Changes to a minibinder against a bacterial DUF3885 domain-containing protein

Target sequence: MNKDDLDIFNNIPPFGNYFREVYNKKWFRIHSLYNGKRYSDSKIENKEILLRNQTVFNKIMNGEIVGFLTAFDSSLESQNKQWINSLDLHYFTTYDIAEDKDNEYLVDAYYFILNKSKLNDSMILDIAGNDFDGELLFYSLNTGNIFAPYDGGIDLIIENSKELIEHKKYFSKWLSNRKDGL

Starting binder: DFLLFIVRLSAAKSLDSRARYYLEAKHAFRQLPAEVREKIKAFYNENLPGLSGSDMKFTAEQLRELLDIIR

Modelled complex:
């Protein structure tokens, strides 16, 4: 991986909502559960969340994958999660996302290389359950595709226009019923 | 605390403001007692299907309900 392979993130923080807004024409969303149910309350629903996340990831994300983890300065260590502690995190940069010019609001971003062809199940469930204090985003170096899970689903950016159409058709049962796709 | 950041998130217009208040709300949420967190999740399941926190807008009635849960 070359340093300039990640240049897109110099100007756009690795948050799903930023990419959804900037690359709206390449974006679609997968919901975690049927009828847009946000949070699991059963083992069966946990398995559905895992199935959806792993199926979408395996279909869309290939090649060398870079993960981005963004958190408050001190919150990463205090969370004490096995899947976080097992990551080989490298400092990427600090973003200033302040609301106004008079104040700073700094968040640190780290990257890691995903060494496996699947995501950690505990990572998926922690994000889906709002049990992770931060943001996570995966970037495919060879395709430019983005997989950004959140506590209600997954935001996806598909670089290739034909593949975008094909993936939306393939996953049609997991898409939103809303006209705006949210 | 959590309700404060949810109110600010609901009013936020810029990408940076929404990201900031969403992150602050997530942090504050994790500081809440487990029983309170479960009640908030149930409230979200009833009112906010599928939306990212950064996309949320709450009515005054929904904010009042959240306040009652947190008390």
């Amino acid at each position: 991986m070359n340093k300039d392979d990640l240049d897109i993130f110099n100007n756009i923080p690795p948050f799903g909502n930023y990419f959804r807004e900037v690359y709206n024409k390449k974006w679609f969303r997968i919901h975690s559960l049927y009828n847009g149910k946000r949070y699991s309350d059963s083992k069966i629903e946990n398995k559905e969340i895992l199935l959806r996340n792993q199926t979408v990831f395996n279909k869309i994300m290939n090649g060398e994958i870079v993960g981005f983890l963004t958190a408050f300065d001190s919150s990463l260590e205090s969370q004490n999660k096995q899947w976080i502690n097992s990551l080989d995190l490298h400092y990427f940069t600090t973003y200033d996302i302040a609301e106004d010019k008079d104040n700073e609001y700094l968040v640190d971003a780290y990257y890691f290389i995903l060494n496996k062809s699947k995501l950690n199940d505990s990572m998926i469930l922690d994000i889906a359950g709002n049990d992770f204090d931060g943001e996570l985003l995966f970037y495919s170096l060879n395709t430019g595709n983005i997989f950004a899970p959140y506590d209600g689903g997954i935001d996806l950016i598909i670089e290739n226009s034909k593949e975008l159409i094909e993936h939306k058709k393939y996953f049609s049962k997991w898409l939103s019923n809303r006209k705006d796709g949210l | 605390d959590f309700l404060l950041f949810i109110v600010r998130l609901s009013a936020a217009k810029s990408l940076d403001s929404r990201a900031r208040y969403y992150l602050e709300a997530k942090h504050a949420f994790r500081q809440l007692p487990a029983e309170v967190r479960e009640k908030i999740k149930a409230f979200y399941n009833e009112n906010l299907p599928g939306l990212s926190g950064s996309d949320m807008k709450f009515t005054a009635e929904q904010l009042r309900e959240l306040l009652d849960i947190i008390r």

All structures here are computer models of the complex, and every binding outcome is a prediction drawn from them, not a measurement.

1. The first mutant is D16L/K41G/G53A. In the starting binder, our reference, Asp16 hydrogen-bonds to target Tyr18 and rests on Ile97, Lys41 contacts target Tyr39, Gly129 and Asp131, and Gly53 grazes target Arg38. With these changes, the binder's hold is predicted to loosen. Leu16 keeps only packing, Gly41 loses a salt bridge and a hydrogen bond, and Ala53 adds nothing. The lost polar contacts probably matter, though no single change can be blamed.

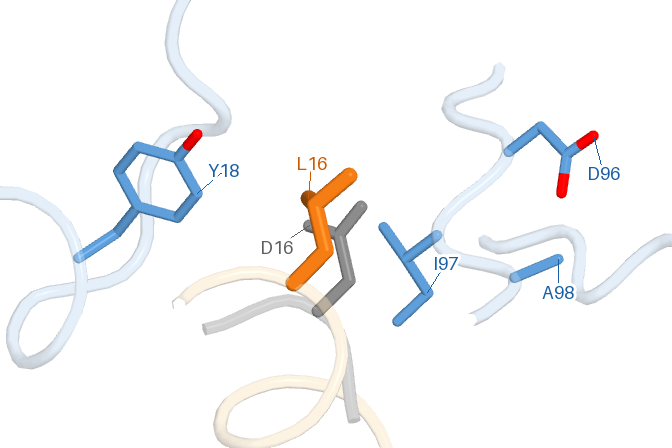
D16L near target Tyr18 and Ile97, with the old side chain gray, the new one orange and target residues blue. Dashes in these pictures mark polar contacts in a single prediction; a bond that most other predictions lack is treated as absent in the text.

2. H27S shortens a second-helix residue that packs against and hydrogen-bonds to target Asp133. Should it be made, recognition is expected to continue much as before. Ser27 hardly reaches target Phe72 or Asp133, so the histidine's bond seems dispensable. The reference stays.

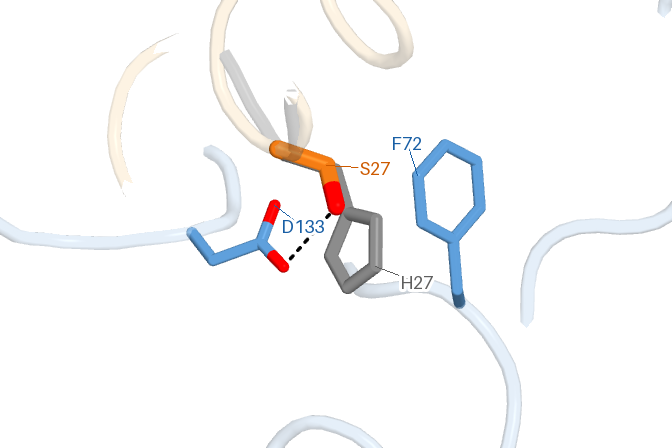
H27S beside target Phe72 and Asp133.

3. F29K replaces a ring in the same helix that lies against target Asn130. Note: it is expected to weaken the complex. Lys29 only brushes Asn130, suggesting that a flexible, charged chain cannot supply the ring's broad packing surface. Phe29 is kept.

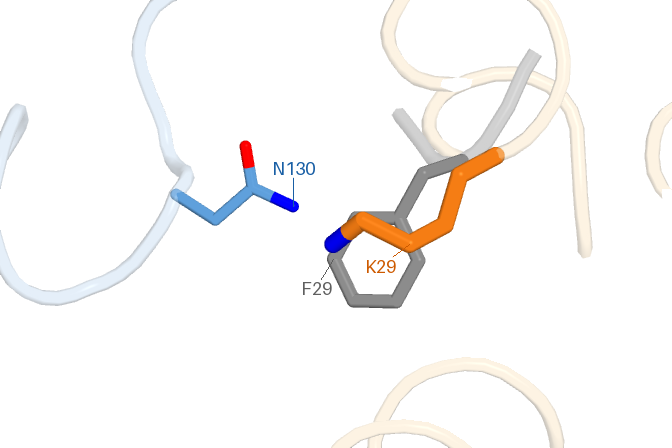
F29K beside target Asn130.

4. R18K alters a second-helix residue with no steady target contact. For predicted binding, it is neutral. Lys18 just skims target Asn17, and exchanging positive side chains at the margin apparently matters little. Arg18 remains.

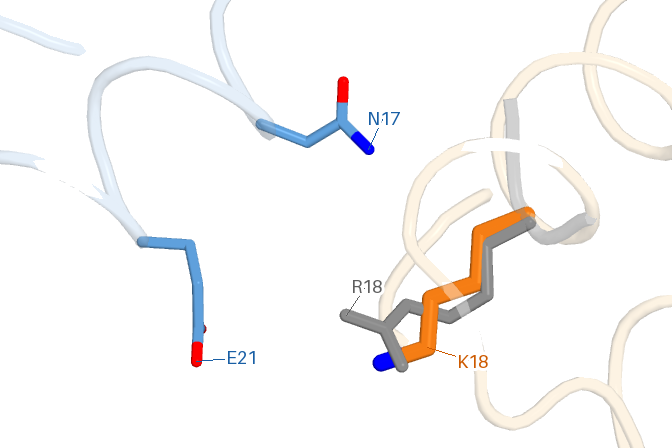
R18K near target Asn17 and Glu21.

5. Next comes E24D/K26R/G53S. Binder Glu24 rests on target Tyr105, Lys26 binds target Glu135 and the Gly134 backbone, and Gly53 is barely engaged. In the model, the combination seems unfavorable to binding. Arg26 keeps the lysine's contacts and adds hydrogen bonds, while Ser53 contributes little. Asp24 bonds to target Tyr105 but sits near Asp73, and binder Arg20 leaves target Ile97. Repulsion between the aspartates may contribute, as may losing the flexible loop glycine. All are dropped.

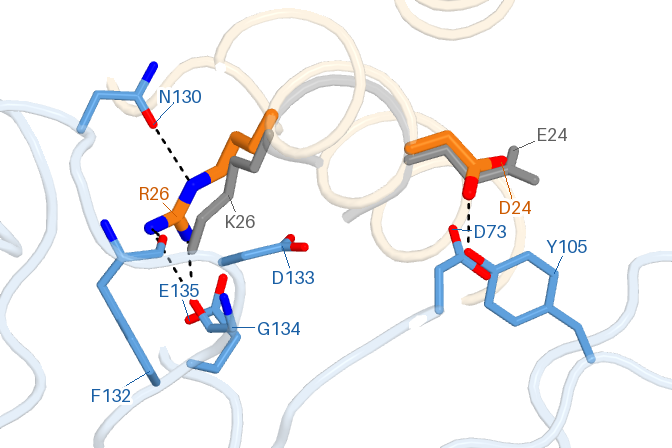
K26R and E24D among target Asp73, Tyr105, Asn130 and Phe132 through Glu135.

6. K41E reverses a third-helix charge. Binder Lys41 packs against target Tyr39, bonds to the Gly129 backbone and pairs with Asp131. Provided glutamate is present, the predicted hold loosens. Only the Tyr39 packing survives. This acidic site appears to need a positive partner, which also fits the first mutant's result. Lys41 stays.

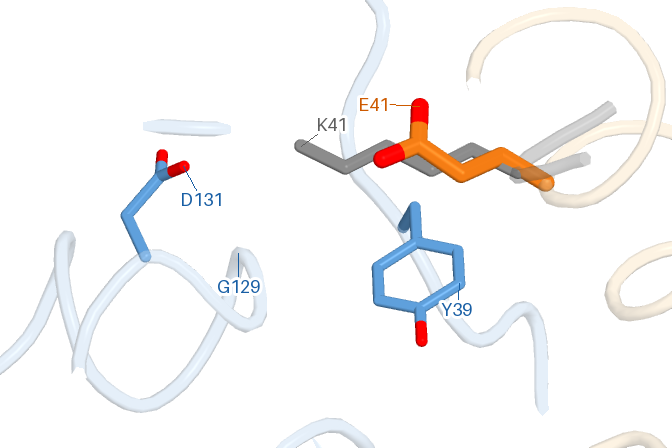
K41E near target Tyr39, Gly129 and Asp131.

7. S54Y enlarges a loop residue that touches target Asn17. Should it be made, recognition is predicted to improve. Tyr54 keeps that contact and hydrogen-bonds to target Glu135, while binder Ser17 replaces Tyr21 as the partner of target Glu99. Greater reach is a plausible reason for the gain. This mutant becomes the reference.

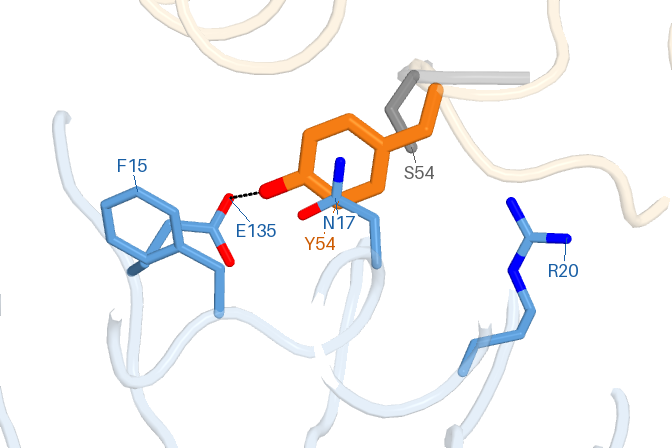
S54Y among target Phe15, Asn17, Arg20 and Glu135.

8. L15I/D16N/A19M alters the start of the second helix. Binder Leu15 contacts target Tyr18 and Glu21, Asp16 meets target Tyr18 and Ile97, and Ala19 lies on target Phe15 and Tyr18. Note: the set is expected to strengthen the complex. Ile15 and Asn16 preserve the old contacts, while Met19 extends to target Ile97 and Glu135. Fuller packing in this largely hydrophobic patch may outweigh the hydrogen bonds lost by binder Tyr22 and Tyr54, although methionine's share is not isolated. All three changes enter the reference.

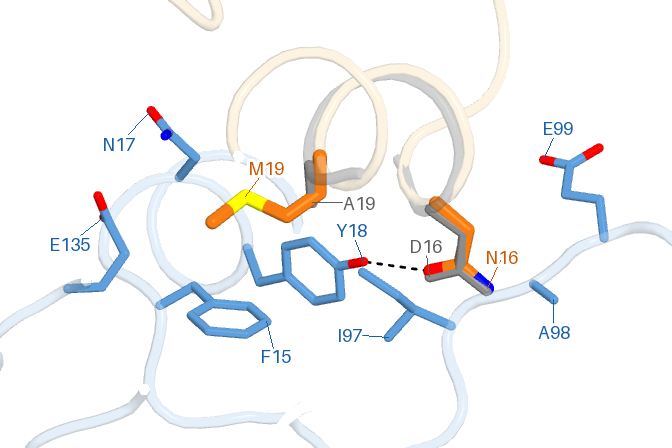
A19M and D16N near target Phe15, Tyr18, Ile97, Glu99 and Glu135.

9. N16D reverts the residue that bonds to target Tyr18 and rests on Ile97. For binding, the reversion is computed to be neutral. Asp16 keeps both contacts despite the nearby negative charge of target Glu99. D16N therefore probably contributed little to the preceding gain, but Asn16 is retained.

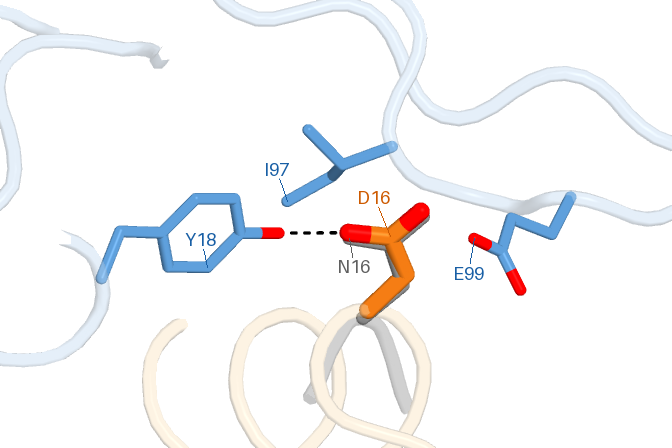
N16D near target Tyr18, Ile97 and Glu99.

10. In L23M/K26H/Y54K, the outgoing Leu23 touches target Tyr105, Lys26 binds target Gly134 and Glu135, and Tyr54 now contacts target Asn17 and Glu21. Placed in the reference, the set seems inconsequential for predicted binding. Met23 adds target Phe72 and Val107, His26 bonds to target Asn130, Asp133 and the Phe132 backbone, and Lys54 takes over the salt bridge to target Glu135. Gains and losses may cancel. None is adopted.

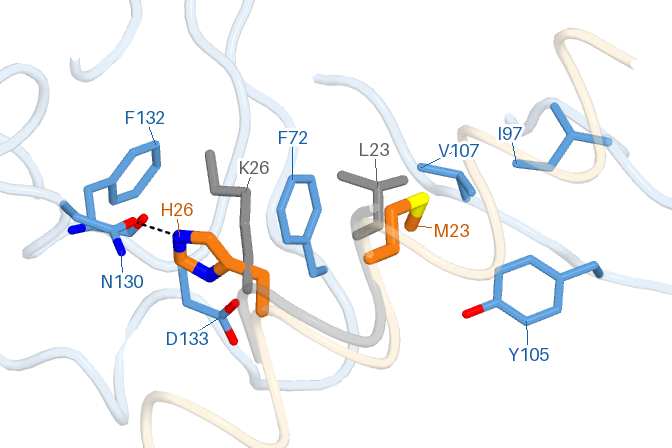
K26H and L23M among target Phe72, Tyr105, Val107, Asn130, Phe132 and Asp133.

11. The next mutant is M19Q/K26A/L51I. Binder Met19 fills the patch around target Phe15, Lys26 pairs with target Glu135, and Leu51 lies on target Arg178 and Leu182. With these changes, the binder is predicted to hold about as well. Gln19 keeps most of the packing and bonds to target Asn17, Ile51 matches leucine's contacts, and Ala26 gives up the salt bridge. That bridge looks expendable, unless the other changes compensate. The reference stands.

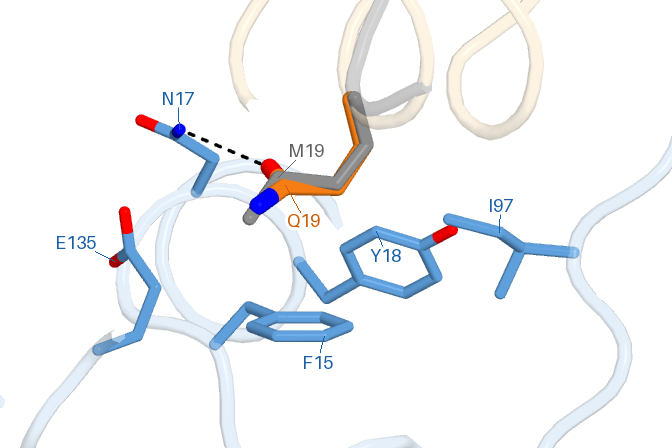
M19Q among target Phe15, Asn17, Tyr18, Ile97 and Glu135.

12. M19Q/N45W/S52D combines the same methionine replacement with two others. Binder Asn45 hydrogen-bonds to the backbone of target Arg38 and Tyr39, and Ser52 rests on target Tyr150. Should these be made, recognition is expected to deteriorate sharply. Trp45 loses those bonds and touches only target Lys37, while Asp52 gains salt bridges to target Arg20 and Arg29. Gln19 makes the same contacts as before, so suspicion falls mainly on the bulky tryptophan, though Asp52 is not cleared. The mutant is discarded.

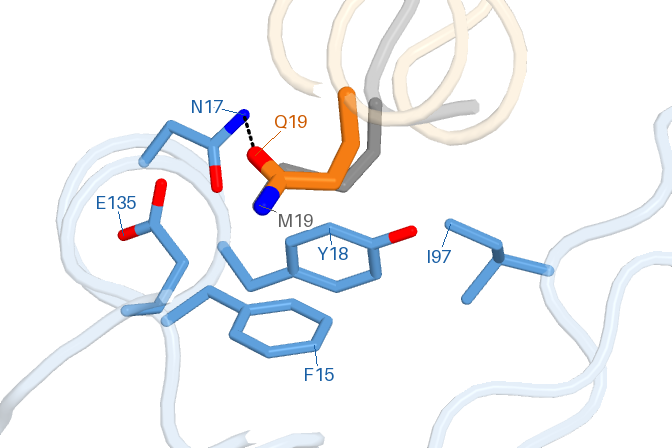
M19Q with target Phe15, Asn17, Tyr18, Ile97 and Glu135 around it.

13. I15P replaces a residue packed against target Tyr18 and Glu21. Note: it is expected to leave the complex essentially unchanged. Pro15 loses Glu21 but keeps Tyr18, adding a backbone hydrogen bond to it. Proline is often tolerated near the start of a helix, which may explain this. Ile15 stays.

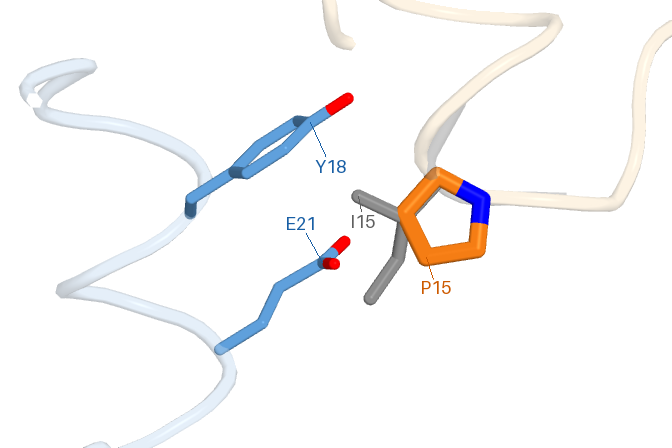
I15P beside target Tyr18 and Glu21.

14. L51Y changes the loop residue that lies on target Arg178 and Leu182 and bonds through its backbone to target Arg38. For modeled binding, it is neutral. Tyr51 keeps the packing and trades the Arg38 bond for one to Arg178, apparently an even exchange. Leu51 remains.

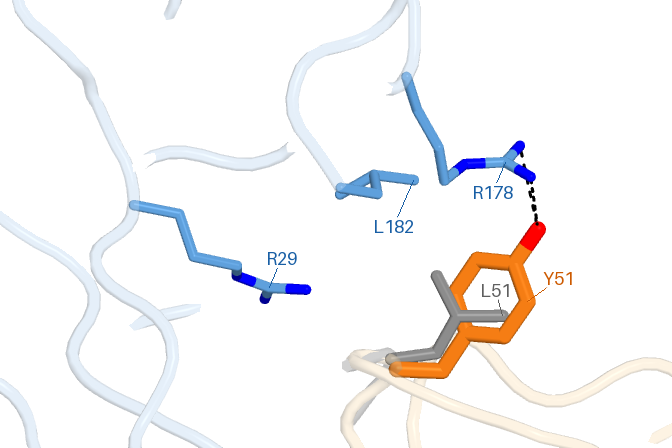
L51Y near target Arg29, Arg178 and Leu182.

15. L48F alters a loop residue that scarcely meets target Arg38. It seems favorable to binding in the model. Phe48 bonds to Arg38 through its backbone, while binder Asn45 loses contact with target Lys37. The ring itself gains no clear target contact, so any benefit may come indirectly, through the loop's shape. This mutant becomes the reference.

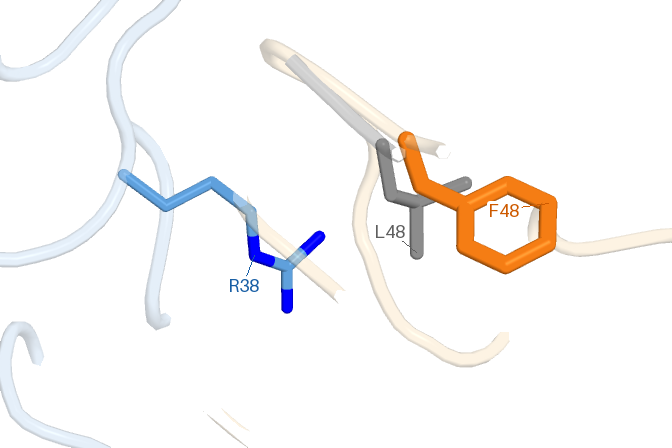
L48F beside target Arg38.

16. Y44R replaces a third-helix ring packed against target Arg38 and Tyr39. Provided arginine is present, the predicted hold loosens. Arg44 keeps the packing, hydrogen-bonds to target Tyr39 and pairs with Asp151, but puts a positive charge beside Arg38. Repulsion and loss of the aromatic face probably outweigh the new bonds. Tyr44 is kept.

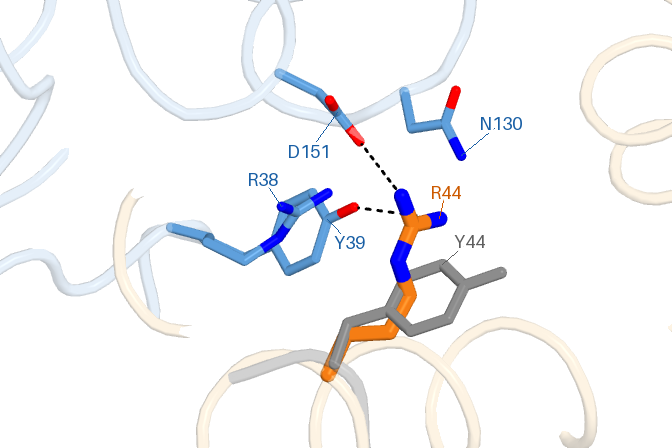
Y44R among target Arg38, Tyr39, Asn130 and Asp151.

The best design carries L15I/D16N/A19M/L48F/S54Y and is predicted to bind far better than the start, with a confidently modeled interface.

Final binder: DFLLFIVRLSAAKSINSRMRYYLEAKHAFRQLPAEVREKIKAFYNENFPGLSGYDMKFTAEQLRELLDIIR

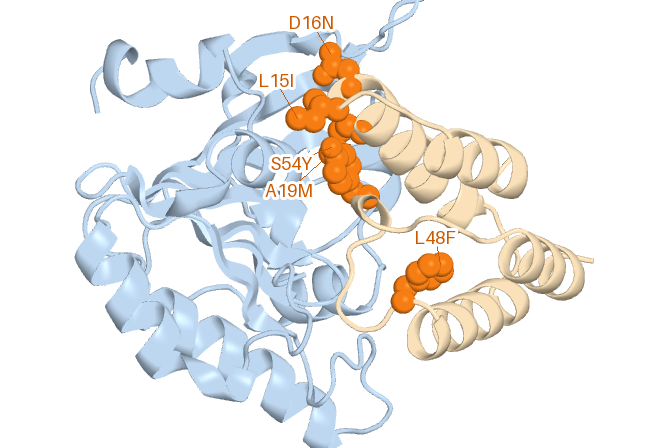
The final complex, with the target pale blue, the binder pale orange and side chains that differ from the start as orange spheres.

The predictions favor a binder whose second helix covers the target's Phe15, Tyr18 and Ile97 patch, probably best with a long, uncharged residue at 19 and a small hydrogen-bonding one at 16. They favor phenylalanine at 29 against target Asn130 and lysine at 41 for target Asp131. Around target Arg38 and Tyr39, they favor tyrosine at 44, asparagine at 45 and phenylalanine at 48, while binder position 54 does better with tyrosine than serine. Binder positions 15, 18, 27 and 51, and probably 26, are more forgiving. The models argue against acid at 41, positive charge at 29 or 44 and, less certainly, bulk at 45. Extra salt bridges alone are no assurance of better predicted binding.